Designing an antibody Fv against an NTF2-related export protein

The target was an NTF2-related export protein from Pentapetalae, or possibly one domain of it: MGLGEWGKRGRGREEMEEQVEGLGRAFVDHYYYLFDNDRSSLPSLYHSTSMLTFEGHKVQGVDEISQKLNLLPFDQCQHVISTIDSQPSSFTGGIMVFVSGSLKLPGEEHQLRFSQMFHLVPSSEGSFFVQNDIFRLNYG

The starting Fv, with its heavy (H:) and light (L:) chains each numbered sequentially: VH: EVQLQQSGPELVKPGASVKMSCKASGYTFTKYLMHWNKQSHGKSLEWIGYIKPATDATGYNHKFKGKATLTVDKSSSTAYMDVRTLTSEDSAVYYCGRWSSSGLDYWGQGTTLTVSS VL: DVLMTQTPLSLPVSLGDQASISCRSSQTPLLRFLSNLLEWYLQKPGQSPKLLIYKVSNRASGVPDRFSGSGSGTDFTLKISRVEAEDLGVYYCFQGSAPNSTFGGGTKLEIK

Nothing was measured in a lab: every structure was predicted, and every outcome reflects how a model rated the interface.

Candidate 1. The swap L:S97A, in CDR-L3, left predicted binding essentially unchanged. The serine had hydrogen-bonded to target H30, which alanine, lacking a hydroxyl, only grazed. L:K55 also lost its salt bridge to target D38, while L:L30, L:L31 and L:F33 gained packing against target F128, L45 and S44, respectively. Gains and losses may have cancelled, and the starting design remained the baseline.

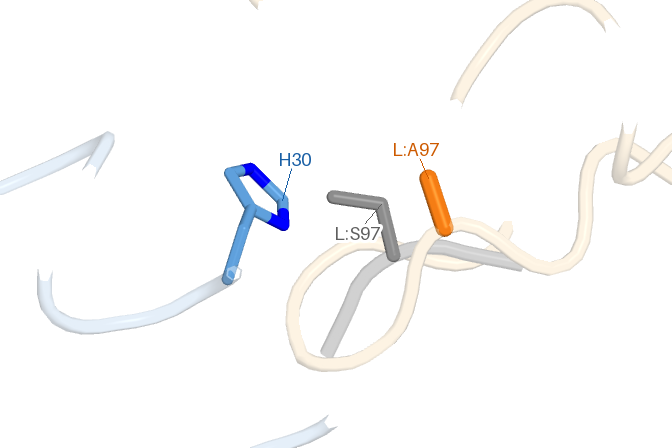
L:S97A beside target H30, with the old side chain in gray, the new one in orange and the target in blue. Throughout, dashed lines are the polar contacts of just the one model drawn; the discussion ignores those that don't recur across predictions.

Candidate 2. With H:Y50L in CDR-H2, the design ranked far worse. The tyrosine had rested against target Y33, and the model could not settle on a reliable pose for the leucine variant. A branched aliphatic side chain may have fitted poorly where a flat ring had been, though there were no trustworthy new contacts to confirm it.

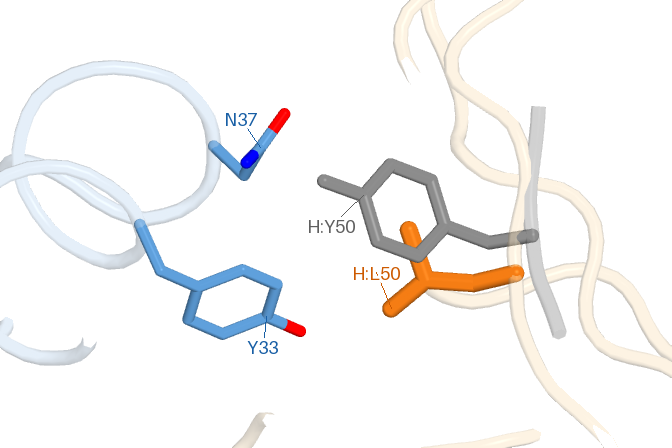
H:Y50L with target Y33 and N37.

Candidate 3. H:L33P, in CDR-H1, made predicted binding much weaker. Leucine had packed against target Y33 and N37, but with proline the placement of the Fv became uncertain. Proline has a shorter reach, restricts the backbone and removes an amide hydrogen, any of which could have disturbed this contact.

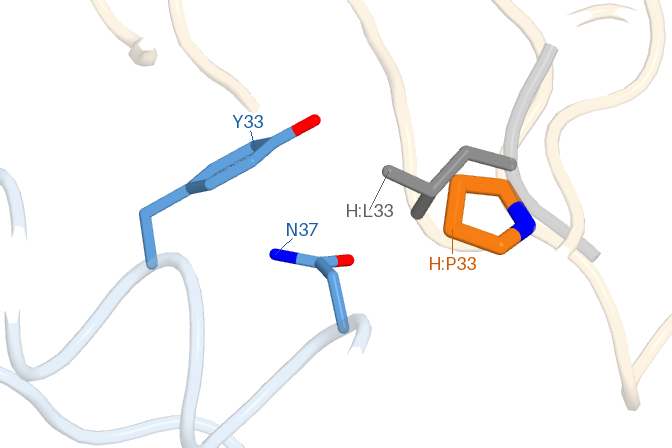
H:L33P with target Y33 and N37.

Candidate 4. The CDR-H2 swap H:K52R was far inferior by the score. Lysine had hydrogen-bonded to target N37 and to the backbones of target D36 and C77, while lying against target Q76. Arginine kept the positive charge but yielded no dependable pose. Its broad guanidinium group probably could not fit a cluster of acceptors that suited lysine's compact tip.

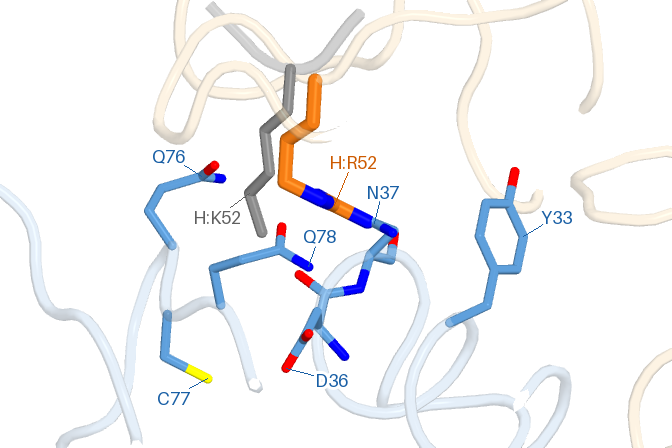
H:K52R laid onto the earlier design's pose, among target Y33, D36, N37, Q76, C77 and Q78.

Candidate 5. H:Y50N ranked about level with the baseline and was not kept. Asparagine only brushed target Y33, so the tyrosine's packing there was apparently dispensable. That suggests leucine's trouble at this position came from its own shape or lack of polarity, more than from the missing ring.

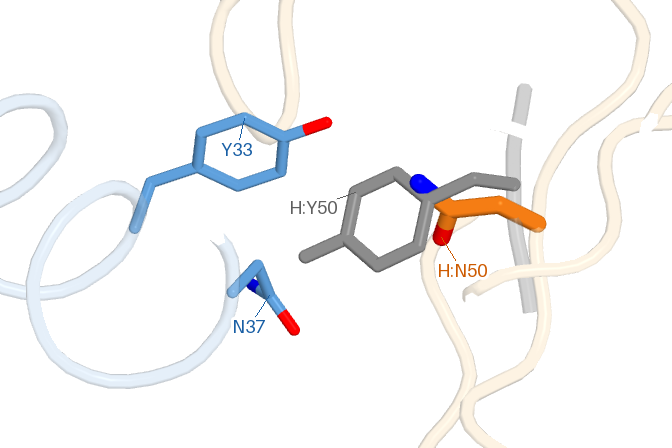
H:Y50N with target Y33 and N37.

Candidate 6. After H:T30N in CDR-H1, predicted binding was about the same, and the baseline stood. Threonine and asparagine both made only glancing contact with target Q76, as might be expected of small polar residues at the rim of an interface. Elsewhere, L:P99 came to rest against target D29, without evident benefit.

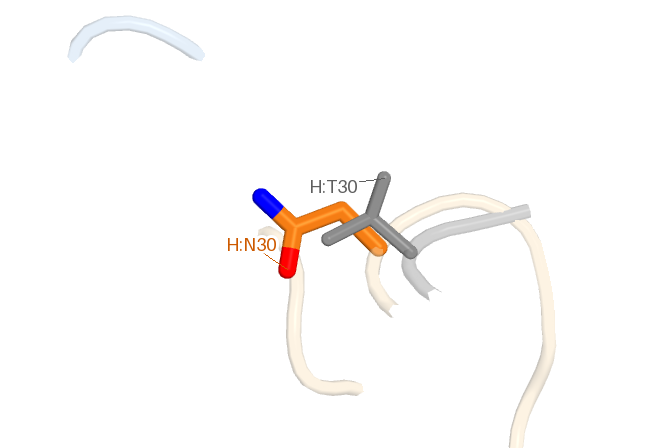
H:T30N, with no target residue near enough to be drawn.

Candidate 7. H:L33V left the design much less likely to bind, by the model. Leucine's contacts with target Y33 and N37 gave way to a complex that could not be placed with confidence. Valine is still hydrophobic, but it is shorter and branches next to the backbone. Taken with the proline result, this suggested that the position needed leucine's reach and shape.

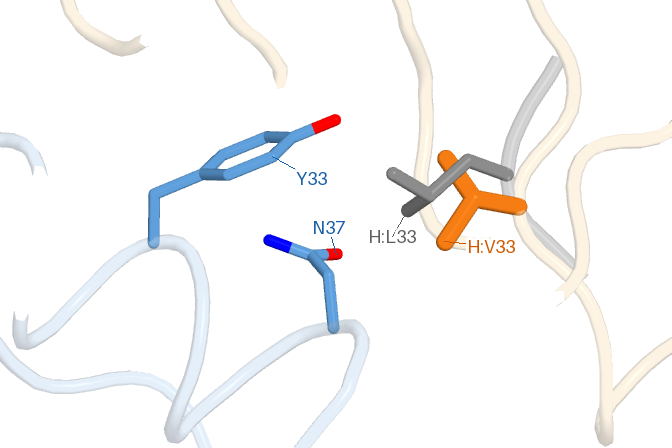
H:L33V with target Y33 and N37.

Candidate 8. H:Y50I sharply reduced predicted binding. Where tyrosine had leaned on target Y33, isoleucine, like leucine, produced no convincing pose. Both aliphatic residues had now fared badly where tyrosine and asparagine were accepted. One reading is that the site prefers a planar group with some polarity to a branched hydrocarbon.

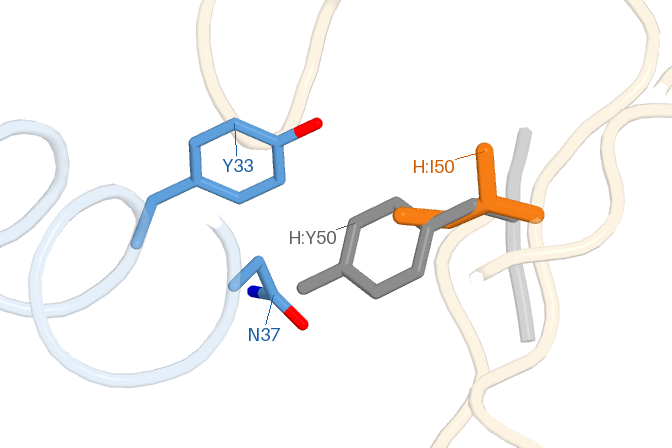
H:Y50I with target Y33 and N37.

Candidate 9. In CDR-H3, H:W99L ranked worse. Tryptophan had spread across target N37 and D38, whereas leucine hardly reached even target Y33. The salt bridge from L:K55 to target D38 disappeared too. The large indole ring likely covered this polar patch in a way the smaller side chain could not.

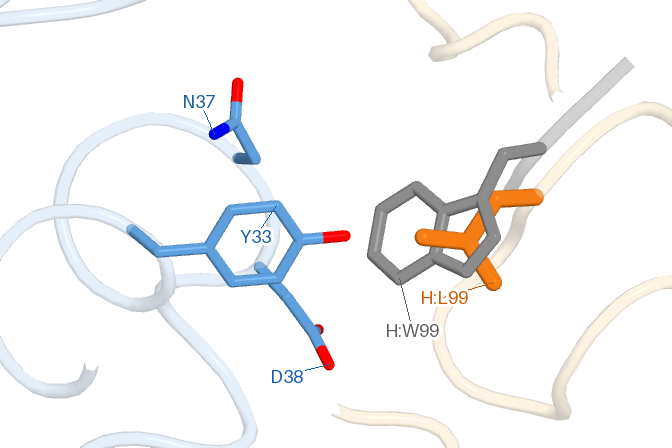
H:W99L with target Y33, N37 and D38.

Candidate 10. H:A57G, in CDR-H2, improved predicted binding and was carried into a new baseline. Alanine had packed against target Q78, and glycine kept only a trace of that contact. Nearby, H:K52 traded its hydrogen bond to the backbone of target C77 for one to target Q76. These contacts do not clearly explain the gain, although glycine's backbone freedom may have let the loop sit more comfortably.

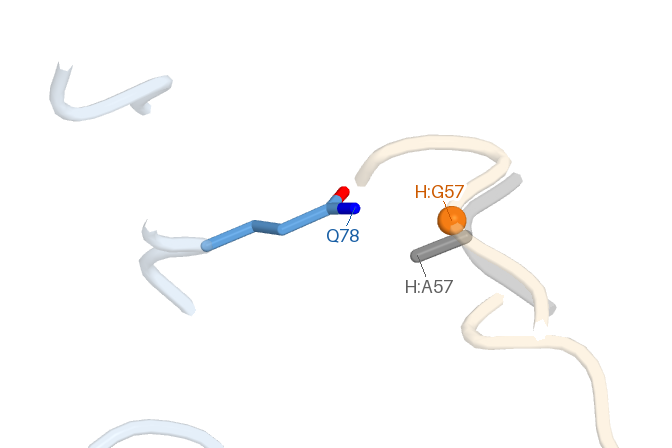
H:A57G with target Q78.

Candidate 11. Against this new baseline, L:K55R in CDR-L2 gave weaker predicted binding. Lysine had formed a salt bridge with target D38 and a hydrogen bond with target S41, while arginine merely skimmed target D38, S40 and S41. H:K52 regained its bond to target C77, and L:L30 and L:L31 added packing on target F27 and H30, but this did not compensate. As at H:K52, lysine's geometry seemed to matter beyond its charge.

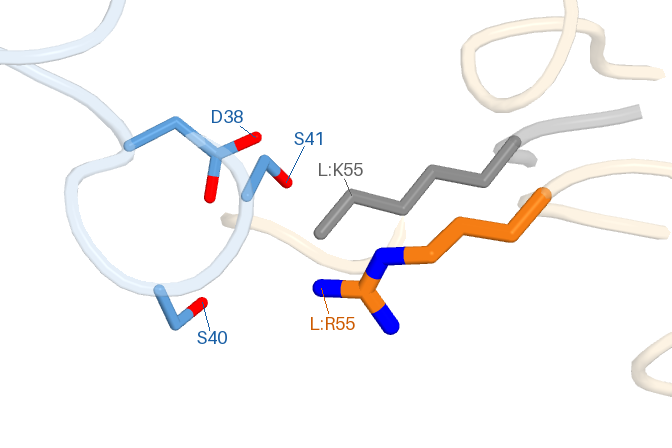
L:K55R with target D38, S40 and S41.

Candidate 12. L:P99S, in CDR-L3, was superior by the score and joined H:A57G in the baseline. Proline had simply pressed against target D29, whereas serine hydrogen-bonded to it through both backbone and side chain. Serine offers an amide hydrogen and a hydroxyl, two donors that proline lacks and that suit a carboxylate, which plausibly explains the gain. In addition, H:W99 shifted from target D38 to target Y33, L:R32 bonded to the backbone of target E125, and L:L37 met target H30.

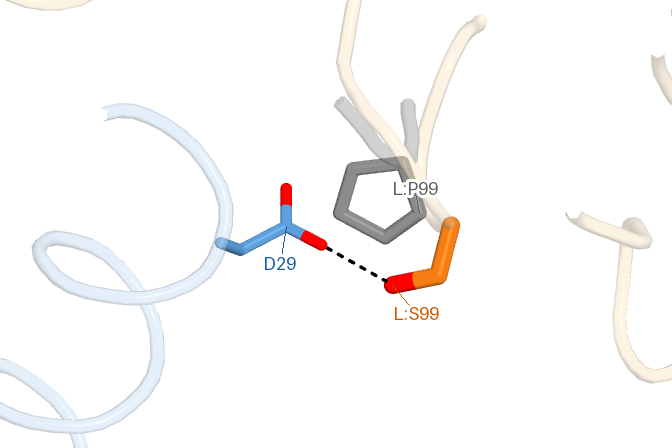
L:P99S with target D29.

Candidate 13. Adding L:G96P in the same loop made the design more likely to bind, by the model, and this swap was kept as well. Glycine had made no consistent contact with the target, but proline packed against target Y33. H:T55 and L:L31 gained contacts with target P106 and F128, respectively, while L:A98 lost a backbone hydrogen bond to target D29. Proline rings sit well against aromatic rings, and this one may also have stiffened the loop in a useful shape.

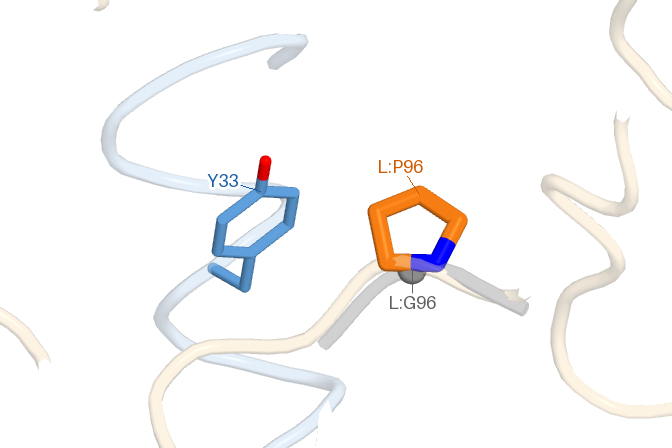
L:G96P with target Y33.

Candidate 14. L:L34P, in CDR-L1, made no real difference to the ranking and was set aside. Leucine had touched target F27; proline instead packed against target L45 and made a backbone hydrogen bond to target H30. The backbone pairing with target F128 passed from L:L30 to L:R32, and L:L30 also lost its packing there. L:N36 and L:A98 gained hydrogen bonds to target S41 and D29, respectively. The loop seemed to have found a different but comparable arrangement.

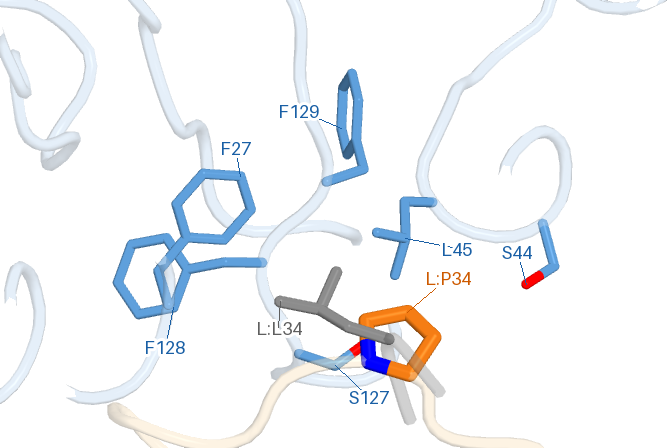
L:L34P with target F27, S44, L45, S127, F128 and F129.

The best design overall was candidate 13, which carried H:A57G/L:G96P/L:P99S. It ranked far better than the start, and its interface was predicted with confidence.

Its sequence: VH: EVQLQQSGPELVKPGASVKMSCKASGYTFTKYLMHWNKQSHGKSLEWIGYIKPATDGTGYNHKFKGKATLTVDKSSSTAYMDVRTLTSEDSAVYYCGRWSSSGLDYWGQGTTLTVSS VL: DVLMTQTPLSLPVSLGDQASISCRSSQTPLLRFLSNLLEWYLQKPGQSPKLLIYKVSNRASGVPDRFSGSGSGTDFTLKISRVEAEDLGVYYCFQPSASNSTFGGGTKLEIK

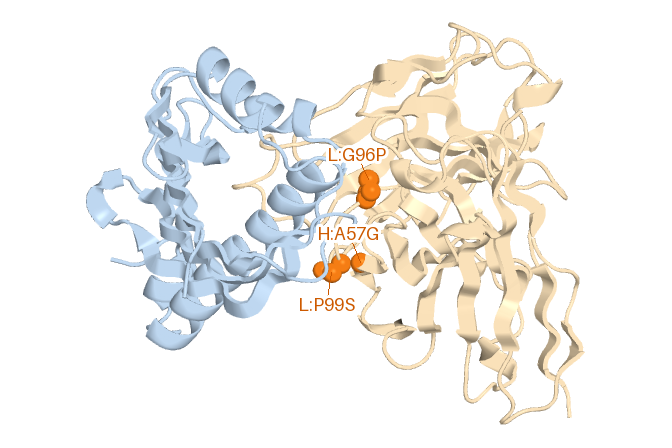
The whole final complex, with the target in pale blue, the binder in pale orange and the side chains changed from the start as orange spheres.

The predictions favored a binder that surrounds target Y33. In the final model, H:L33, H:Y50, H:W99, L:L37, L:P96 and L:A98 packed against it, and H:H35 supplied a hydrogen bond. Among the residues tried, this region preferred leucine at H:33, a large aromatic at H:99, proline at L:96, and either tyrosine or asparagine at H:50.

Around that core, the model favored well-placed hydrogen-bond donors: serine at L:99 for target D29, lysine at H:52 for target N37 and the nearby backbone, and lysine at L:55 for target D38 and S41. It also preferred glycine to alanine at H:57. Leucines in CDR-L1 covered the hydrophobic patch of target L23, A26, F27 and F128, though L:34 tolerated proline. H:30 and L:97 likewise each accepted the one swap tried.

By these predictions, the things to avoid are leucine or isoleucine at H:50, valine or proline at H:33, leucine at H:99, and arginine in place of the lysine at H:52 or L:55. At these sites, matching the original charge or hydrophobicity was not enough, and side-chain shape appeared to count as well.